A lone tyrosine sat among the polar and basic side chains of the binding site on the target, a tRNA-(guanine-N1)-methyltransferase from Yersiniaceae. The site spanned helical surface and an adjoining loop, and the binder was an antibody Fv.

Target sequence: MKIQHDAICAELRSWAAETKQEIVAAEVAQAYFDLGGGDIPFTPNVNEQATYNNKQRLFRWIDSDTEKAREKVSELVPAILRALPAERRARLENPNSVNYLAAQALRDFSLAMSAVLLGCSDMSQKLIKATEAIHALIPVTQQLIA

Starting design: VH: EVQLQQSGPELVQPGASVKISCKTSGYNFTSYIIHWVKQSHGKSLEWIGGIDPDNGKTSYKQSFKDKATLTVDKSSSTAYMELNSLTSEDSAVYYCATDEFLYWGQGTLVTVSA VL: DILLTQSPAILSVSPGERVSFSCRASQSVYNALHWFQQRINGSPRLLIEYAKELGSGIPSRFSGSGSGTDFTLTINSVESEDIADYYCQQLFSKSMTFGSGTKLEIK

A model of the two together, with the target as the first chain:
């Protein structure tokens, strides 16, 4: 199963909103080292400053749209999945999850608004795609409420 | 592009106070701590402290706790450092820097003379 | 406070030579060590973050290695624009510290 970058980032942001960025980063960094570590520049969570530094690095990569940052997040996917609470991990591993579809709708909407503001020749096509992505969410949100 | 623009040089008398500004641009001001660093002439760099612009929380090196006061103004995306009770030992170039010291201001020379 | 000892205090080399800067910490800082360049009358410029990560826009002739207490900054082939002071900094503790610096001179 291929998990989209935007879905990973949205789930981490949602988890941080319910808790704190420090908790999320500490869990991801710990999972990273439990899996044997690698080239990701985390420091073990041995003091408050190390935990803070790991938080700053993780959320800097999540908030960046550079290829270097996306590569860091991609390398972290196994650690992120291990660290996530089971419900959040299950949502990511299901391509019809509300978080996955919401992330796609948000991206498509942002691309459409940018195209409209810039007057791009494909703006109608992007608006249609954004509308279709939003419509795909409705059945999934109704299942969560029911 | 991230930029940190500091206020100009200060010439002050012993016992006075000075307030240095650090205006930031090119990123979300409240997202990252702003650090302040002292460099005396011909010497290495010394960390003074940092401030979280989102909530105003500060941390200081112990030797600067009674010397420096860090504040922020969110509306102007500007950080400030006030140095009090100045002596000749406070004469230095003072820098502001972003979190993890990725970007630095141009420095502010403070000269304390009788 | 964690003491960072840089050696030597001065390096004098010819253009094109390989040069290495040493930084030793008084206790382990794991990988939480940055390297900076400061040219005369300039602000510090980040070269290497977290021991090994090349900073944005930094030429590939710069590299970093080490972990724990012993760290090295290397310039593969020194250029005249590399004349500067070089500092290490630890970010492992809240009381962050810098090394005393190494001055690079070109013959």
């Amino acid at each position: 199963m291929k998990i989209q970058h935007d879905a990973i980032c949205a789930e981490l942001r949602s988890w941080a909103a319910e808790t704190k960025q420090e908790i999320v980063a500490a869990e991801v960094a710990q999972a990273y080292f439990d899996l044997g570590g690698g080239d990701i520049p985390f420091t073990p969570n041995v003091n408050e400053q190390a935990t803070y530094n790991n938080k700053q690095r993780l959320f800097r990569w999540i908030d960046s749209d550079t290829e270097k940052a996306r590569e860091k997040v991609s390398e972290l996917v196994p650690a992120i999945l291990r660290a996530l609470p089971a419900e959040r991990r299950a949502r990511l591993e299901n391509p019809n999850s509300v978080n996955y579809l919401a992330a796609q709708a948000l991206r498509d909407f942002s691309l459409a608004m940018s195209a409209v503001l810039l007057g791009c020749s494909d703006m109608s096509q992007k608006l249609i795609k954004a509308t279709e992505a939003i419509h795909a969410l409705i059945p999934v949100t109704q299942q969560l409420i029911a | 592009e991230v930029q940190l623009q500091q206020s100009g040089p200060e010439l002050v008398q012993p016992g006075a106070s000075v307030k240095i500004s650090c205006k930031t641009s090119g990123y979300n001001f409240t997202s990252y701590i702003i650090h302040w660093v002292k460099q005396s002439h011909g010497k290495s760099l010394e960390w003074i402290g940092g401030i979280d612009p989102d909530n105003g929380k500060t941390s200081y090196k112990q030797s600067f706790k009674d010397k420096a006061t860090l504040t922020v103004d969110k509306s102007s995306s500007t950080a400030y450092m006030e140095l009090n009770s100045l002596t000749s030992e406070d004469s230095a170039v003072y820098y502001c820097a972003t979190d993890e010291f990725l970007y630095w201001g141009q420095g502010t020379l403070v000269t304390v003379s009788a | 406070d964690i003491l960072l000892t840089q050696s030597p205090a001065i390096l004098s080399v010819s253009p094109g030579e390989r040069v290495s800067f040493s930084c030793r910490a008084s206790q382990s800082v794991y990988n939480a060590l940055h390297w900076f360049q400061q040219r005369i009358n300039g602000s510090p410029r980040l070269l290497i973050e977290y021991a090994k990560e090349l900073g944005s826009g930094i030429p590939s002739r710069f590299s970093g290695s080490g972990s724990g207490t012993d760290f090295t900054l290397t310039i593969n082939s020194v250029e005249s624009e590399d004349i500067a002071d070089y500092y290490c900094q630890q970010l492992f503790s809240k009381s962050m510290t810098f090394g005393s610096g190494t001055k690079l001179e070109i013959k």

Nothing here was measured: both structures and outcomes came from computational prediction. Binder residues carry H: or L: for the heavy or light chain, target residues carry no prefix, and numbering runs sequentially along each chain.

At the start, H:I33 and H:D99 met that tyrosine, Y52. H:E100 paired with R57 and R60, while the light chain covered the P41 to N47 loop and offered further acidic groups to R57 and K72. Each mutant was made from the baseline, the best design up to that point.

## Mutant 1

With Y to W at position L:30 and F to L at L:92, the design was predicted to perform on a par with the baseline, which stayed. Tryptophan covered T43, P44 and V46 as tyrosine had. Leucine kept the backbone hydrogen bond to N47 but gave up the ring's packing.

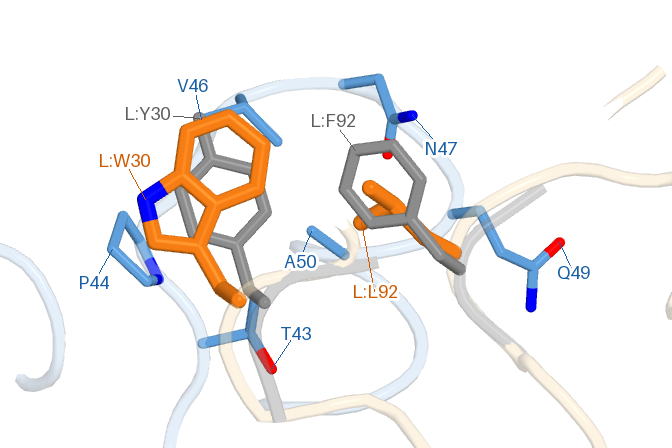
Y to W at L:30 and F to L at L:92 beside T43, P44, V46 and N47, with old side chains gray, new ones orange and the target blue. Dashes in these pictures mark polar contacts in a single prediction; the text goes by what most predictions agree on, which may be fewer bonds.

## Mutant 2

Y to D at position H:32, E to Q at H:100 and M to F at L:96 together improved predicted binding. H:D32 hydrogen-bonded to Q56 and L:F96 packed against Q49, residues their predecessors had only grazed. H:Q100 exchanged the arginine salt bridges for a hydrogen bond to N53 and packing on Q56. All three were carried forward, their separate contributions unknown.

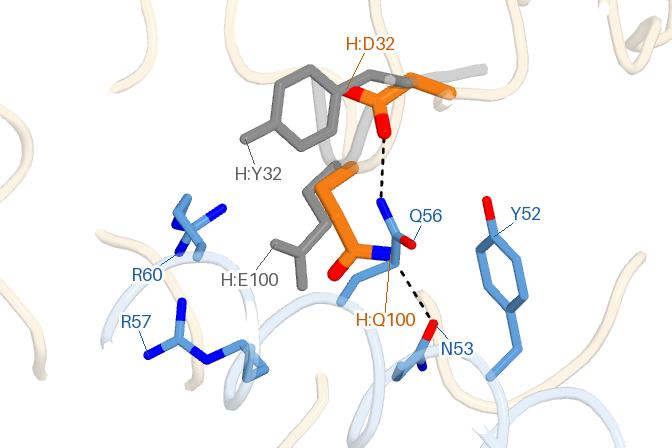
E to Q at H:100 and Y to D at H:32, near N53, Q56, R57 and R60.

## Mutant 3

D to Y at position H:32, D to E at H:54 and S to P at L:95 did not appreciably alter the modelled association, and were not kept. The restored tyrosine lay against Q56 instead of hydrogen-bonding to it, suggesting that either contact could serve here. The other two positions had no steady target partner before or after.

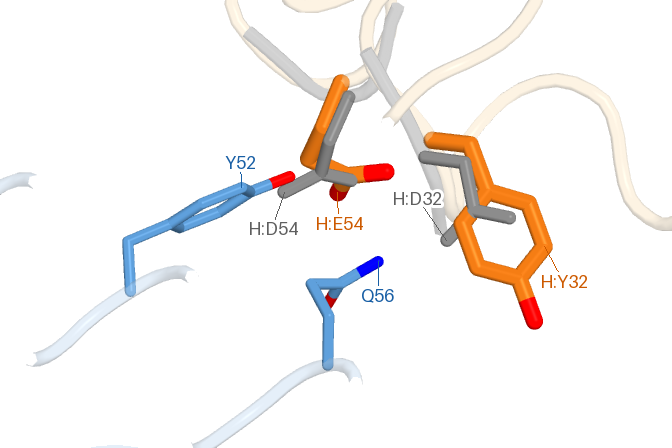
D to Y at H:32 and D to E at H:54, with Y52 and Q56.

## Mutant 4

D to M at position H:99 with N to L at L:31 gave a weaker predicted binder. Methionine abandoned the aspartate's hydrogen bonds to Y52 and Q56 and merely brushed R60. Leucine rested on P41, losing the asparagine's bonds to T43 and the F42 backbone. CDR-H1 took over bonding to Y52 and Q56, so lost bonds alone did not clearly explain the decline.

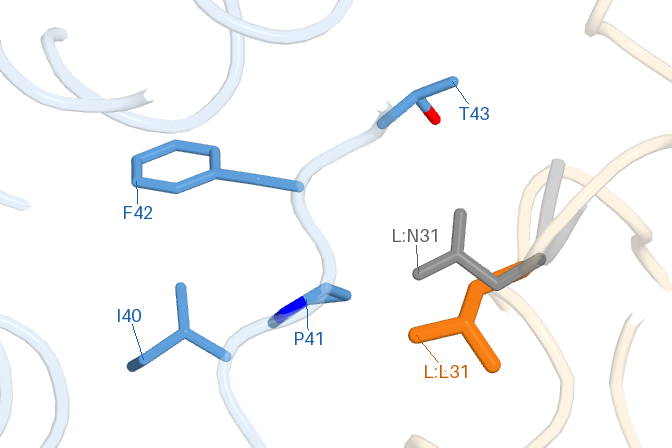
N to L at L:31, beside P41, F42 and T43.

## Mutant 5

Computed affinity turned out lower after Y to L at position L:30 and F to T at L:96. Leucine still covered T43 and P44, but the small threonine in CDR-L3 no longer reached Q49. That loss, with reduced packing on Q56 and R60, may have accounted for the result.

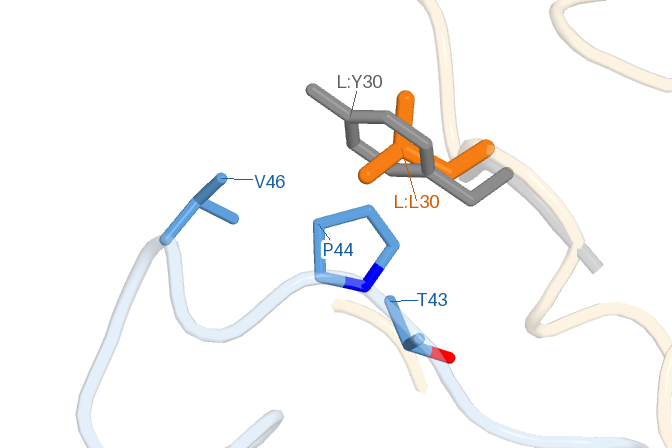
Y to L at L:30, beside T43, P44 and V46.

## Mutant 6

The form with I to K at position H:33 and D to L at H:99 was predicted to outperform the baseline, and replaced it. H:K33 kept the packing on Y52 and added a backbone hydrogen bond to it. H:L99 left Y52 and Q56 and bonded to R60 through its backbone, while H:D32 switched its bond to Y52 and the H:S31 backbone engaged Q56. So much main-chain involvement suggested a better seating of the heavy-chain loops.

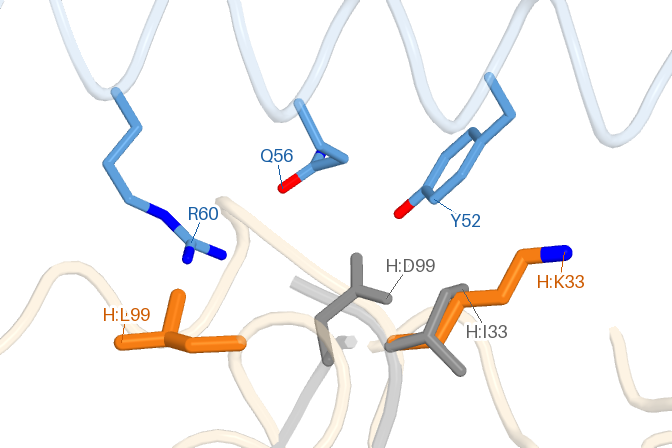
D to L at H:99 and I to K at H:33, with Y52, Q56 and R60.

## Mutant 7

E to Q at position L:53, S to Y at L:93 and F to Q at L:96 reduced predicted binding. The salt bridge from CDR-L2 to K72 became a hydrogen bond, L:Q96 lost the ring's packing on Q49, and L:Y93 remained peripheral. L:L54 also lost its backbone bond to K68. Both charge and packing plausibly mattered.

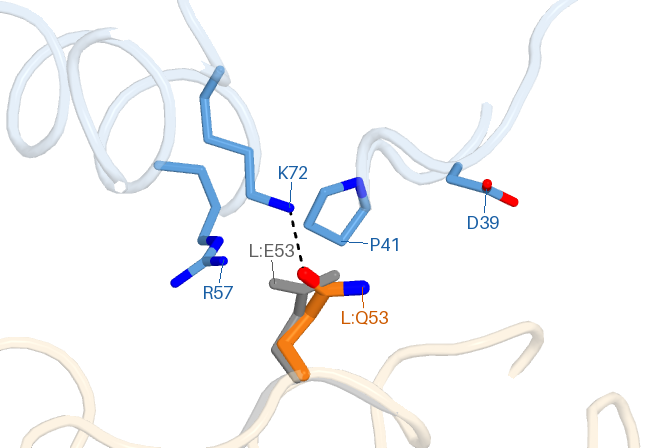
E to Q at L:53, near P41, R57 and K72.

## Mutant 8

D to N at position H:32, K to I at H:33 and Y to W at L:50 weakened the modelled association. Both CDR-H1 positions lost their hydrogen bonds to Y52, although isoleucine still packed there. Tryptophan preserved the tyrosine's contacts with P41, N53 and R57, making the heavy-chain replacements the likelier cause.

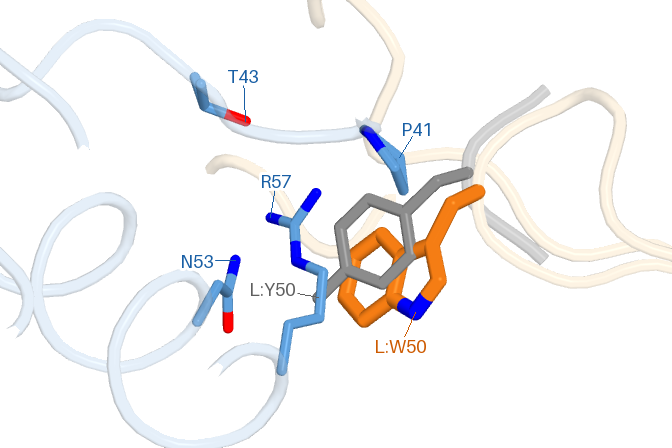
Y to W at L:50, beside P41, N53 and R57.

## Mutant 9

L to A at position H:99, F to S at L:92 and S to H at L:93 made a weaker binder in the prediction. Alanine lost the backbone bond to R60, and serine lost both the packing on V46 and N47 and the backbone bond to N47. Histidine only skimmed the surface. The larger side chains at H:99 and L:92 may have held their backbones in place.

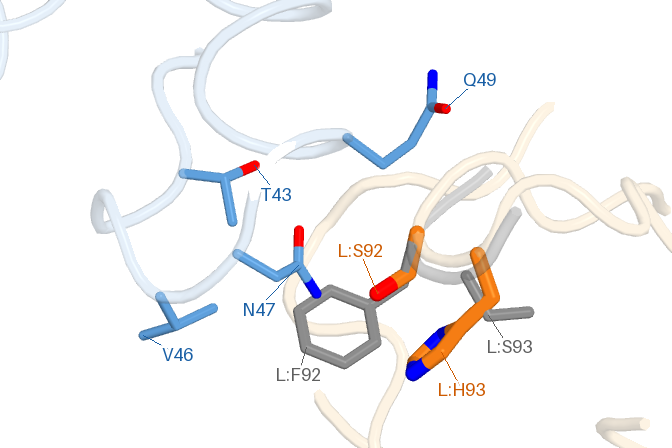
F to S at L:92 and S to H at L:93, near V46, N47 and Q49.

## Mutant 10

Expected affinity was far lower following E to P at position L:49, E to V at L:53 and G to D at L:55. The framework residue L:E49 had paired with R57 and R60, and L:E53 with K72, whereas L:G55 had no steady partner. The mutant could not be placed reliably on the target, so its contacts were unknown. Lost charge pairing and backbone strain from proline were both possible causes.

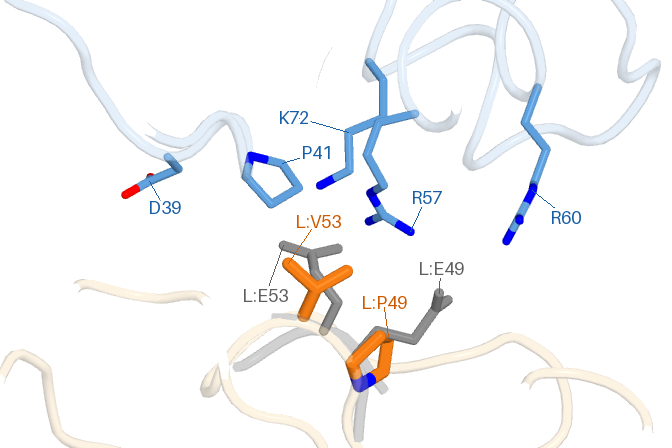
E to V at L:53 and E to P at L:49, laid onto the baseline's pose near R57, R60 and K72.

## Mutant 11

With D to H at position H:32, Y to F at L:50 and L to F at L:91, the design was predicted to perform far worse than the baseline. Histidine bonded to Q56 instead of Y52, and L:F50, lacking the hydroxyl, lost contact with N53. L:F91 kept its backbone bond to N53 and added packing there. These modest shifts did not explain so large a fall.

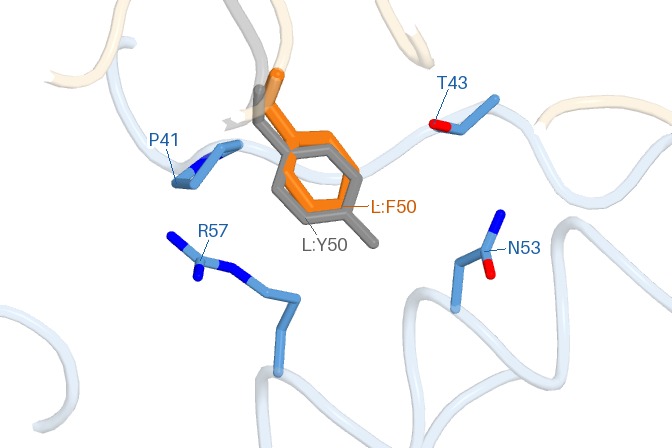
Y to F at L:50, beside P41, N53 and R57.

## Mutant 12

E to D at position L:49 and L to S at L:91 reduced computed binding. Aspartate kept the charge but lost the salt bridges to R57 and R60, probably because it was one methylene shorter. Serine retained the backbone bond to N53, although L:Y50 no longer packed against that residue.

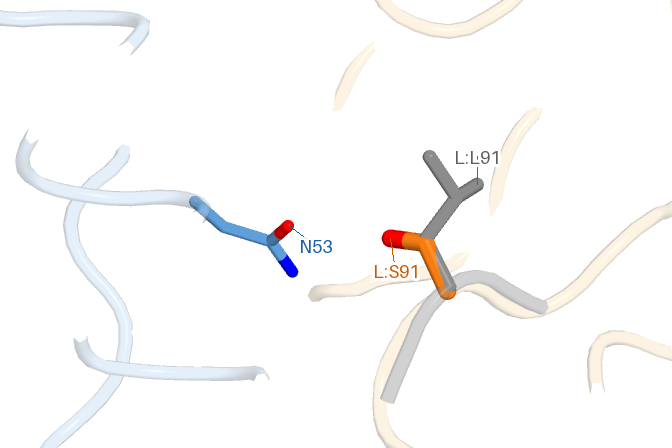
L to S at L:91, beside N53.

## Mutant 13

L to F at position H:99, S to N at L:93 and F to P at L:96 greatly weakened the predicted association. H:F99 leaned on R60 without the backbone bond, and R60 lost its pairing with L:E49. Proline gave up Q49, while L:N93 stayed marginal. Proline's rigidity may also have distorted CDR-L3.

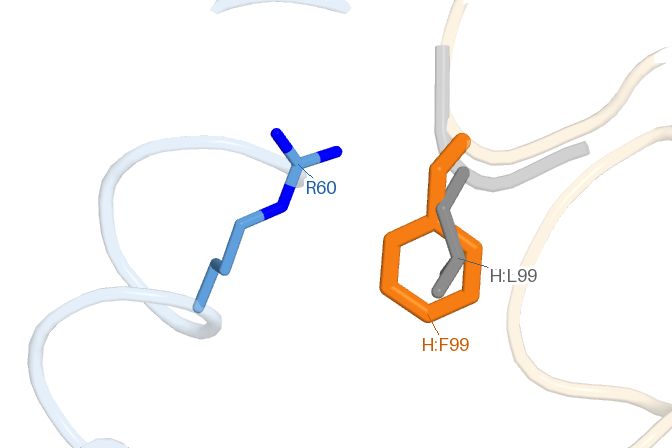
L to F at H:99, beside R60.

## Mutant 14

S to L at position H:31, L to E at H:102 and N to I at L:31 produced a stronger predicted binder, which became the baseline. H:E102 formed a salt bridge with R60, which leucine had hardly reached, taking over from L:E49. L:I31 traded hydrogen bonds to F42 and T43 for nonpolar packing on P41 and F42, and L:K52 gained a salt bridge to D39. H:L31 kept the backbone bond to Q56. Charge pairing and packing may both have contributed.

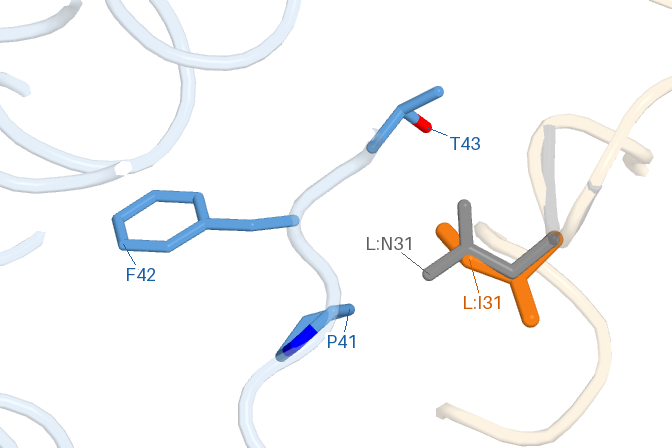
N to I at L:31, beside P41, F42 and T43.

## Mutant 15

Predicted affinity came out lower after D to Y at position H:32, I to N at L:31 and K to S at L:94. Tyrosine packed on Q56 and R60, but CDR-H1 lost its hydrogen bonds to Y52. Asparagine recovered its earlier bonds at the expense of packing, and the salt bridges to E48 and D39 disappeared. No single loss could be isolated as the cause.

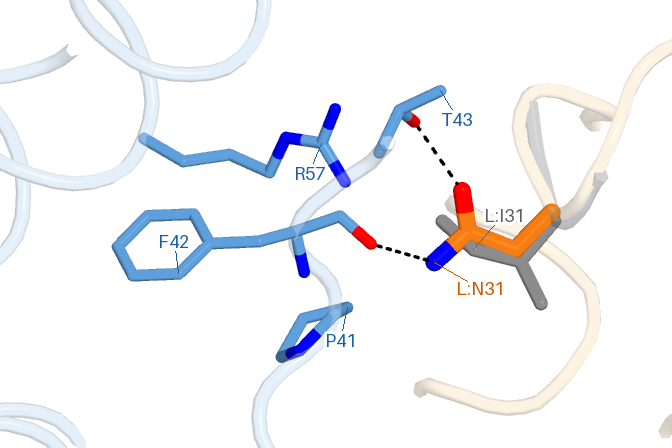
I to N at L:31, near P41, F42 and T43.

## What the predictions favored

The best design overall was mutant 14, which also carried the replacements of mutants 2 and 6. It was predicted to bind far better than the start, with a confidently modelled interface.

Final design: VH: EVQLQQSGPELVQPGASVKISCKTSGYNFTLDKIHWVKQSHGKSLEWIGGIDPDNGKTSYKQSFKDKATLTVDKSSSTAYMELNSLTSEDSAVYYCATLQFEYWGQGTLVTVSA VL: DILLTQSPAILSVSPGERVSFSCRASQSVYIALHWFQQRINGSPRLLIEYAKELGSGIPSRFSGSGSGTDFTLTINSVESEDIADYYCQQLFSKSFTFGSGTKLEIK

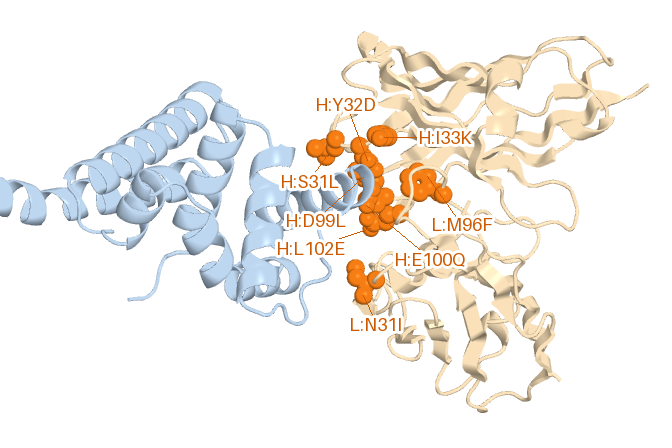
The final complex, with the target pale blue, the binder pale orange and side chains that differ from the start as orange spheres.

The predictions favored glutamates facing the basic helical surface: L:E49 at R57, H:E102 at R60, and L:E53 at K68 and K72. Lysines at L:52 and L:94 answered the acidic D39 and E48. Around Y52 and Q56, they favored H:D32, H:K33 and H:Q100, with leucine at H:99 and backbone hydrogen bonds from CDR-H1.

The target loop and its neighbors suited nonpolar or aromatic partners: L:I31 on P41 and F42, L:Y30 on T43 and P44, L:F92 around V46, L:F96 on Q49, and L:Y50 across P41, N53 and R57.

Because replacements always came in groups, the cautions were inferences too. The predictions disfavored designs that shortened or neutralized the light-chain glutamates, put serine at L:92, removed the ring at L:96, or gave up the CDR-H1 hydrogen bonds to Y52.